Biochemist: The target is a bacterial acyl-CoA thioesterase, with this sequence: MTHEYRIRVRNFHCDTYGHVNNARYLEFLEEARWDFTEHTRGLDALPDRGLGLVVAAVNIEFRRPLLREETAVIRSRMASYEGRRAVMRQEVTRASDGKTAAVADITFAIIEMASGRAIELDEGIRALFVSGRTAEPGA

The starting minibinder is: GLSLSLEEAKELLDFAFADADYKGYPFPSNPDYDGRVRVTLERDEDKIIARIRTDDFEYEYIRTNGTVTRTFKKLR

Folding the sequences together gives this model.
Amino acid sequence: MTHEYRIRVRNFHCDTYGHVNNARYLEFLEEARWDFTEHTRGLDALPDRGLGLVVAAVNIEFRRPLLREETAVIRSRMASYEGRRAVMRQEVTRASDGKTAAVADITFAIIEMASGRAIELDEGIRALFVSGRTAEPGA
Amino acid sequence: GLSLSLEEAKELLDFAFADADYKGYPFPSNPDYDGRVRVTLERDEDKIIARIRTDDFEYEYIRTNGTVTRTFKKLR
């Protein structure tokens, strides 16, 4: 299951060359993850259970610039689960030509908010990452 | 902590790319750069670590208590 989120690049995202500032990608990726969690069948209820999602690491490969006034298409999917950690793959493409601007692996955990302790990601927890949204249109 | 704050990560990455631009490192912010740049960001206790890797070089920027240290490694 792949979630899709679109962001229009604005002037304030860009450096003097008209390219999206590389640190700005962190904001784009986070926006996409926030939208992902708001459209699952359970992740937005984690706080009611005393649980929170936290990012432990980010790995990004930059391949092509994003330019002013382009639309970035961010496709996010769960890539793996190992013990107390999960990895989400996020791919940023340019709507204009479909080419990849960046690819990222986001490592995160679910913590007990009272203790800060990471929990085991059992099958019940993993099921919460299922999006209720229809996957990307087209082909 | 376990948590990697977006604000702290962004500040360190902004610093790293600005430093690389000043020093002329081959990063994607250079319009003529055509290689790939991989960035890893993580938190290790009280440190935030940014590693920036190209085909030829690896740069490591570590922020601890407001101080940033950096190292450089030639890969080829």
């Amino acid at each position: 299951m792949t979630h899709e989120y679109r962001i229009r690049v604005r002037n304030f995202h860009c450096d003097t060359y008209g390219h999206v500032n590389n640190a700005r990608y962190l904001e784009f990726l986070e926006e996409a993850r926030w939208d992902f969690t708001e459209h699952t069948r359970g992740l937005d209820a984690l706080p009611d259970r005393g649980l929170g999602l936290v990012v432990a690491a980010v790995n990004i490969e930059f391949r092509r610039p994003l330019l002013r006034e382009e639309t970035a298409v961010i496709r996010s999917r769960m890539a793996s689960y190992e013990g107390r950690r999960a990895v989400m793959r996020q791919e940023v493409t340019r709507a204009s030509d479909g080419k990849t601007a960046a690819v990222a692996d986001i490592t995160f955990a679910i913590i007990e908010m009272a203790s800060g302790r990471a929990i085991e990601l059992d099958e019940g927890i993993r099921a919460l990452f299922v999006s209720g949204r229809t996957a990307e249109p087209g082909a | 902590g376990l948590s990697l704050s977006l604000e702290e990560a962004k500040e360190l990455l902004d610093f790293a790319f600005a430093d690389a631009d000043y020093k002329g490192y081959p990063f994607p912010s250079n319009p003529d750069y055509d290689g790939r740049v991989r960035v890893t960001l993580e938190r290790d206790e009280d440190k935030i670590i940014a590693r920036i890797r190209t085909d030829d070089f690896e740069y490591e920027y570590i922020r601890t208590n407001g101080t940033v240290t950096r190292t450089f490694k030639k890969l080829r």

Structural biologist: All structures and effects here are computed, by comparing predicted interfaces, and none is measured.

Biochemist: What does Y61L, in the binder's third strand, do?

Structural biologist: It is predicted to be helpful, and this variant becomes the parent sequence. Neither tyrosine nor leucine stays in contact with the target, so the effect is probably indirect. Binder L13 gains contact with target N22, and binder R43 forms a backbone hydrogen bond with target A56. Meanwhile, binder L4, P28 and L41 lose their contacts with target A57, F62 and L26, respectively. The smaller side chain may let the binder settle differently.

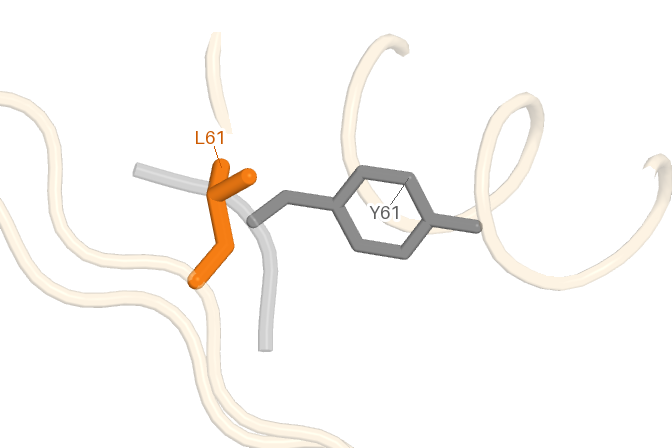
Y61L, with the old side chain gray and the new one orange; target residues are blue in close-ups, but none is near enough to appear here. These views use one predicted model apiece and draw its polar contacts as dashes; the text goes by what most predictions agree on, which may be fewer bonds.

Biochemist: And R43M, in the first strand?

Structural biologist: That is predicted to be very harmful. Methionine keeps arginine's backbone hydrogen bond to target A56, yet the binder shifts on the target. Losing the positive charge may matter, but the contacts don't show how.

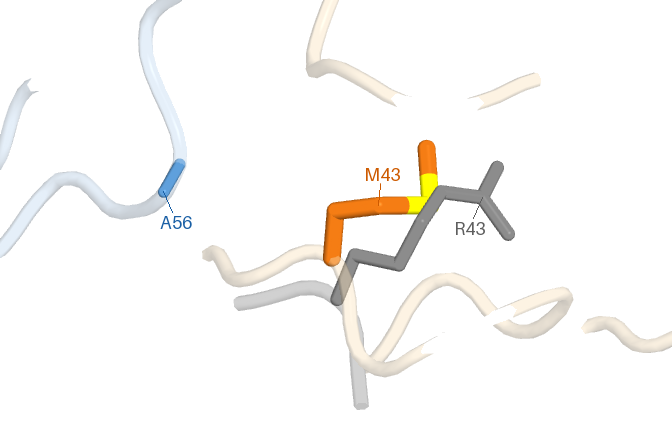
R43M beside target A56.

Biochemist: What about L13M, in the first helix?

Structural biologist: The prediction is harmless, with no real gain, so the parent keeps leucine. Both side chains rest against target N22, A23 and L26, and methionine also reaches target F62. Binder R38 adds a hydrogen bond to target N59. A flexible hydrophobic chain seems to fit this patch about as well as leucine.

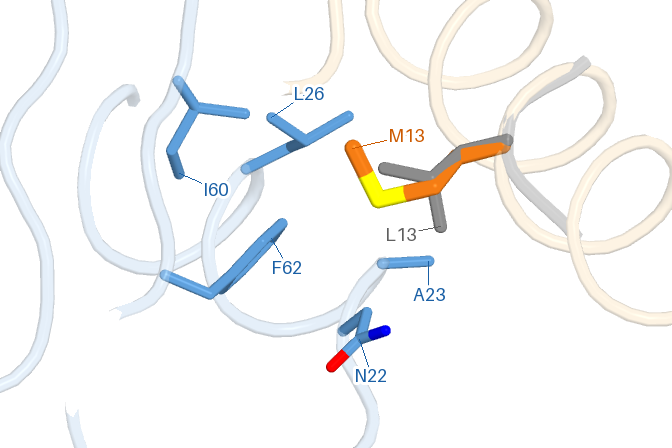
L13M with target N22, A23, L26, I60 and F62.

Biochemist: How does R36P fare, in the loop just before the first strand?

Structural biologist: It comes out harmless and isn't carried forward. Arginine lies against target E61 and R63, forming a salt bridge with the glutamate but bringing its positive charge near the other arginine. Proline touches only E61, which binder R38 now leans on too. Losing an attraction and a repulsion together may roughly cancel out.

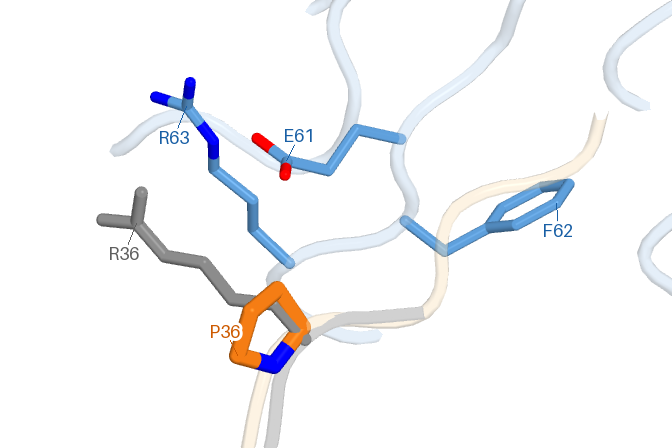
R36P with target E61, F62 and R63.

Biochemist: What happens with N30H, earlier in that loop?

Structural biologist: This mutation is predicted to be harmless, and the parent stays as it is. Neither asparagine nor histidine makes a lasting contact with the target, which may be why one polar side chain can replace the other.

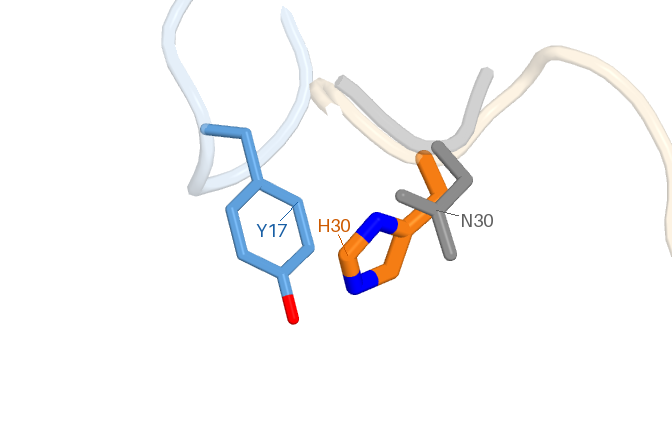
N30H near target Y17.

Biochemist: And P28M, in the same loop?

Structural biologist: Harmless by prediction, and not adopted. Proline only grazes target N22, whereas methionine lies against target F62. Methionine is a natural partner for an aromatic ring, but any benefit may be offset by losing proline's rigidity.

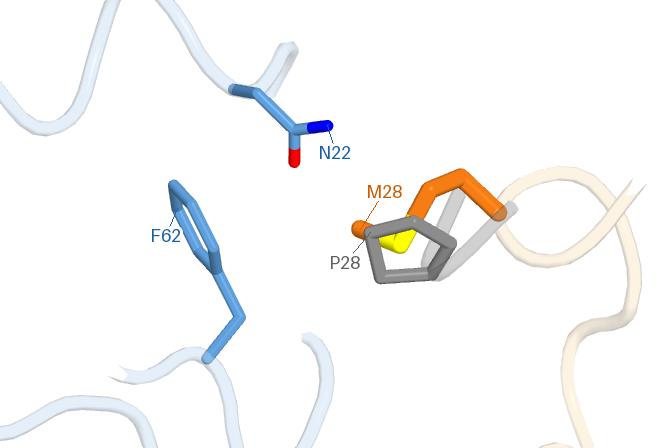
P28M with target N22 and F62.

Biochemist: What does K10R do in the first helix?

Structural biologist: It is predicted to be harmful. Lysine runs along target A23, L26 and E27 and forms a salt bridge with E27. Arginine keeps that bridge but loses L26, and binder L13 loses target N22. New contacts from binder L4 and L41 don't compensate. The site appears to suit lysine's slim chain, as well as its charge.

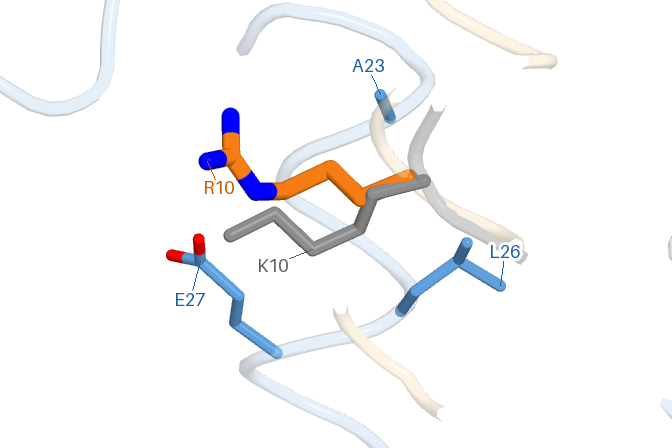
K10R with target A23, L26 and E27.

Biochemist: And its neighbor, A9T?

Structural biologist: The predictions make that one harmful. Alanine and threonine both just brush target L26. Binder L4 gains contact with target A56 and A57, and binder V39 with target I60, so the contacts don't explain the decline. Threonine branches near the backbone and is less comfortable in a helix, which could be the cost.

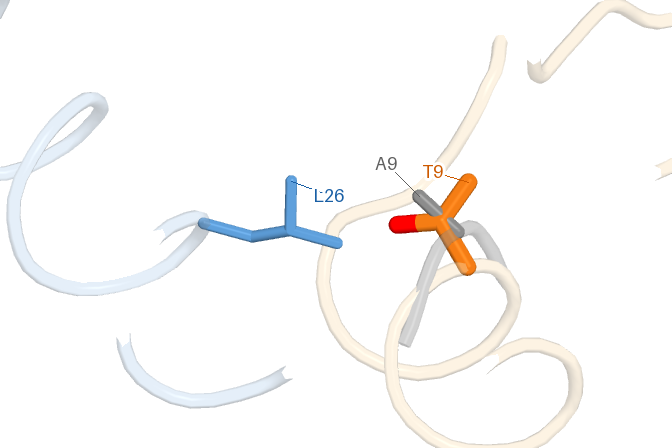
A9T beside target L26.

Biochemist: What about L13F?

Structural biologist: Phenylalanine there is predicted to be harmful. Like methionine, it keeps leucine's contacts with target N22, A23 and L26 and adds target F62. This time, however, binder L6 loses target E27 and binder K10 loses target A23. I infer that the rigid ring nudges the helix out of place, where methionine can bend to fit.

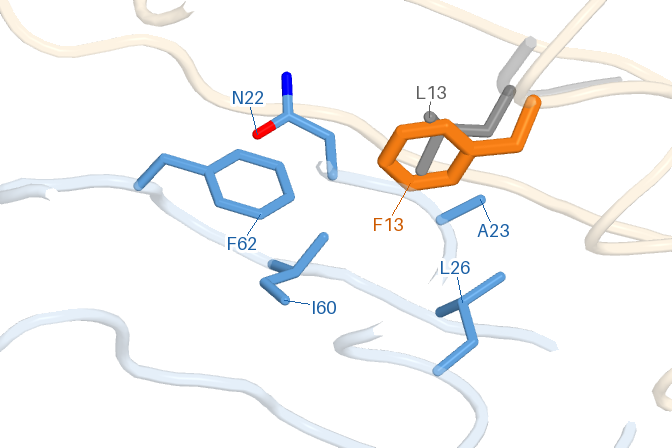
L13F with target N22, A23, L26, I60 and F62.

Biochemist: How does L6M, in the same helix, turn out?

Structural biologist: It is expected to be harmful. Leucine nestles against L26, E27 and E30 on the target's helix. Methionine keeps only E30 and reaches toward target V55 instead. Binder L4 gains contacts along target V55 to A57, but binder L13 loses target N22. Leucine's compact, branched shape may hold the helices together better.

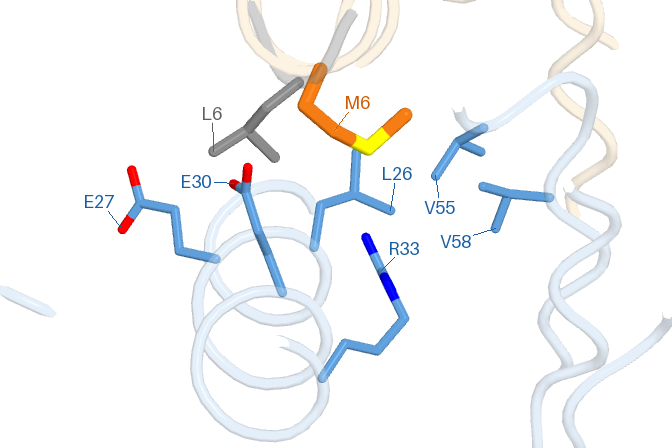
L6M with target L26, E27, E30, R33, V55 and V58.

Biochemist: What of E45D, in the loop after the first strand?

Structural biologist: The change is predicted to be harmless, and glutamate stays in the parent. Neither acid has a steady partner on the target, and the charge is preserved. Binder R38 gains a hydrogen bond to target N59 and contact with target E61, without a clear benefit.

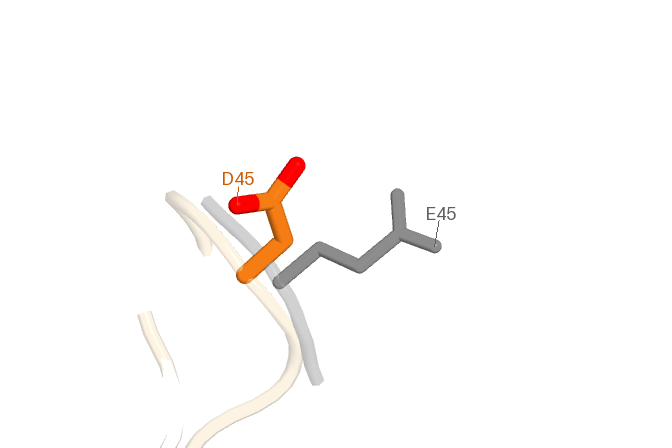
E45D, with no target residue close enough to be drawn.

Biochemist: And L6Y?

Structural biologist: Here the prediction is severely harmful. Tyrosine keeps leucine's contacts with target L26 and E27, and even hydrogen-bonds to E27, but it loses target E30. Binder K10 also loses both its salt bridge with target E27 and its contact with target L26. The bulky ring probably disrupts the lysine's interactions, and the new hydrogen bond seems a poor trade.

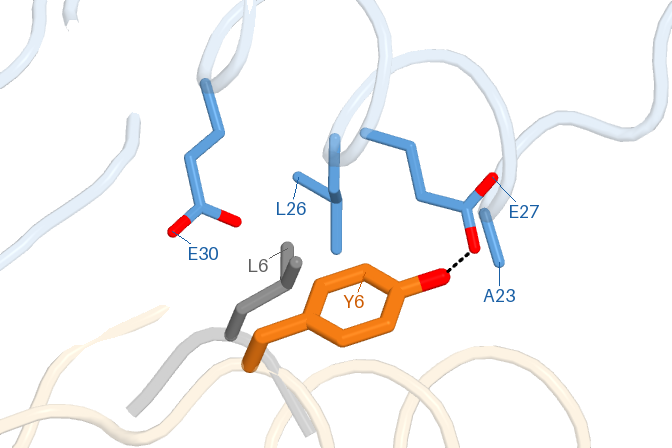
L6Y with target A23, L26, E27 and E30.

Biochemist: What does V39I do in the first strand?

Structural biologist: It is predicted to be harmful. Valine and isoleucine both form a backbone hydrogen bond with target I60 and sit against target F62. The binder's N-terminal L2 and L4 gain contacts, but its L13 loses target N22. Even one extra carbon may crowd the space between the binder's strand and helix.

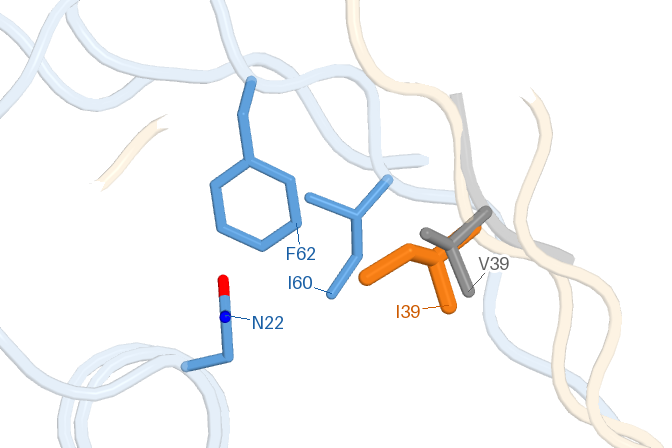
V39I with target N22, I60 and F62.

Biochemist: What about S29D, in the loop before that strand?

Structural biologist: This variant is predicted to be helpful and becomes the new parent sequence, retaining Y61L. Neither serine nor aspartate touches the target consistently, so direct contacts offer no explanation. Aspartate might favor a useful loop shape, or its negative charge might complement the target's basic residues from a distance.

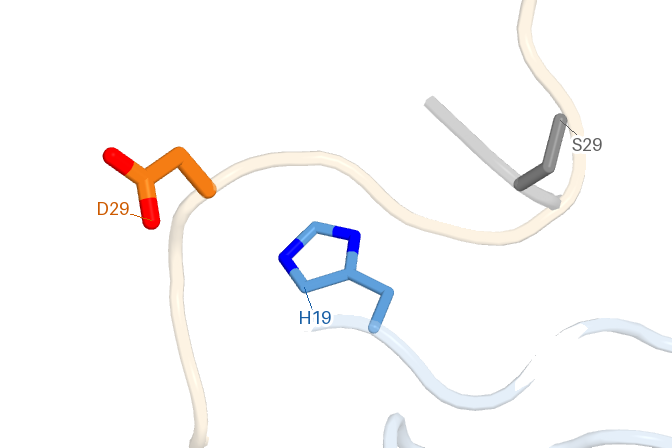
S29D near target H19, with the old binder laid onto the new pose.

Biochemist: And N30G, next door?

Structural biologist: Against the new parent, it is predicted to be harmful. Asparagine now skims target P65, while glycine has no steady contact. Binder Y33 gains contact with target R63 as binder R36 loses it. Since histidine is tolerated here in the earlier parent, the trouble may be glycine's flexibility loosening the loop.

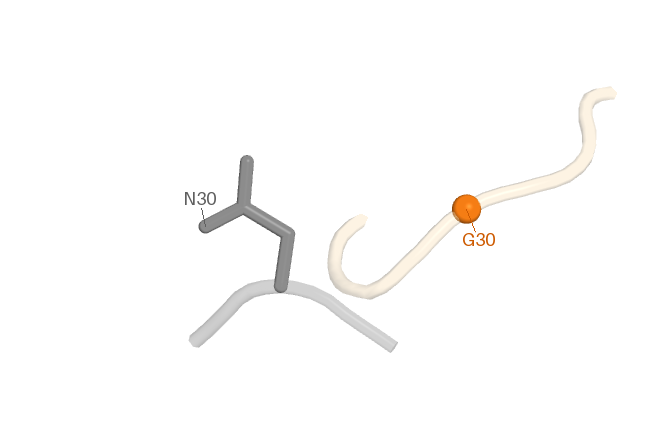
N30G, with the old binder laid onto the new pose and no target residue close enough to be drawn.

Biochemist: How does I48V, in the second strand, compare?

Structural biologist: It is predicted to be harmless, and isn't kept. Neither residue has a persistent contact with the target. Both are branched hydrophobic residues suited to strands, so the fold probably tolerates the smaller one.

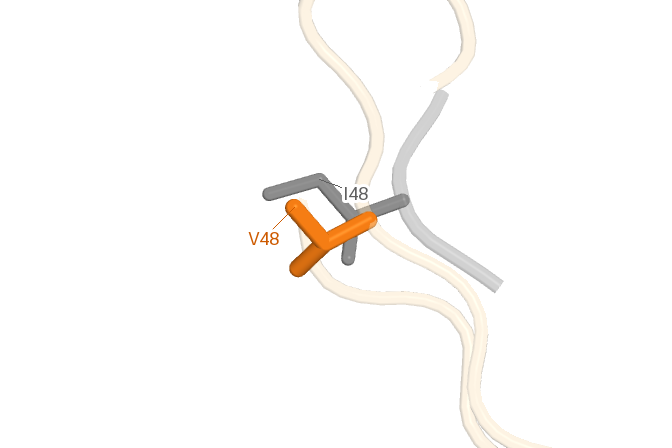
I48V, with no target residue close enough to be drawn.

Biochemist: And V39L?

Structural biologist: That mutation is predicted to be highly harmful. Leucine keeps valine's backbone bond to target I60 and its contact with target F62, and also presses against I60. Binder L41 gains target L26, and binder R36 moves clear of the like-charged target R63. But on the binder's helix, K10 loses target A23 and L13 loses target N22. As with isoleucine, extra bulk may displace the helix, and leucine also lacks the branch near the backbone that suits a strand.

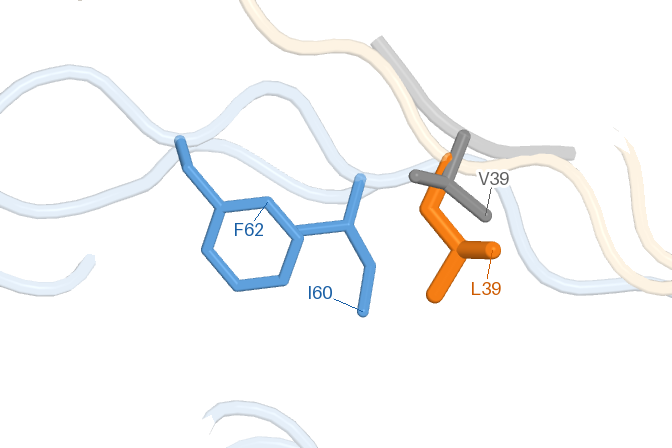
V39L with target I60 and F62.

Biochemist: Which design is best overall?

Structural biologist: The one combining Y61L and S29D, which improves on the start and has a confidently predicted interface. Its sequence is: GLSLSLEEAKELLDFAFADADYKGYPFPDNPDYDGRVRVTLERDEDKIIARIRTDDFEYELIRTNGTVTRTFKKLR

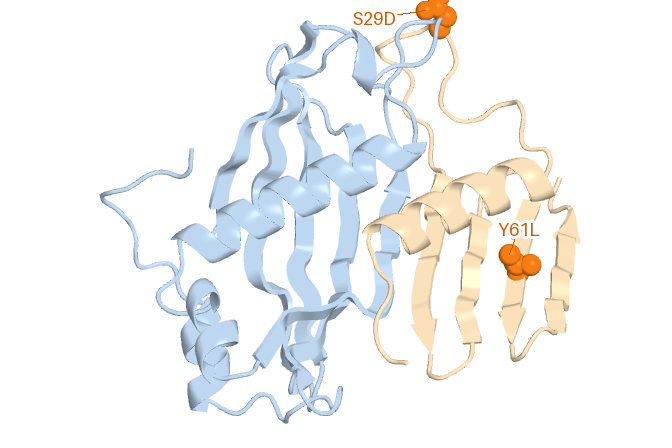
The final complex, with the target pale blue, the binder pale orange and the side chains that differ from the start shown as orange spheres.

Biochemist: So what does this target want from a binder?

Structural biologist: The predictions favor a strand paired with the target's strand, and a helix laid against the target's helix. Binder V37, V39, L41 and R43 form backbone hydrogen bonds with target F62, I60, V58 and A56, respectively, and binder L4 adds one with target V55. Small, branched valine is preferred at binder position 39, against target F62, and arginine is preferred to methionine at 43.

On the binder's helix, the predictions favor leucine at 6, small alanine at 9, lysine at 10 and leucine or methionine at 13. Together these cover target N22, A23, L26, E27 and E30, with the lysine bridging to E27.

Charges are also paired in the final model: binder R36 and R38 with target E61, binder D32 with target R94 and K99, and binder D34 with target R64. Of these binder residues, only R36 is varied, and proline does about as well. Without steady contacts of their own, leucine at binder position 61 and aspartate at 29 are both favored.

The predictions argue against aromatic rings at binder positions 6 and 13, larger side chains at 9 and 39, and glycine at 30. They also give little reason to chase an extra contact when it costs the binder's helix its fit against the target.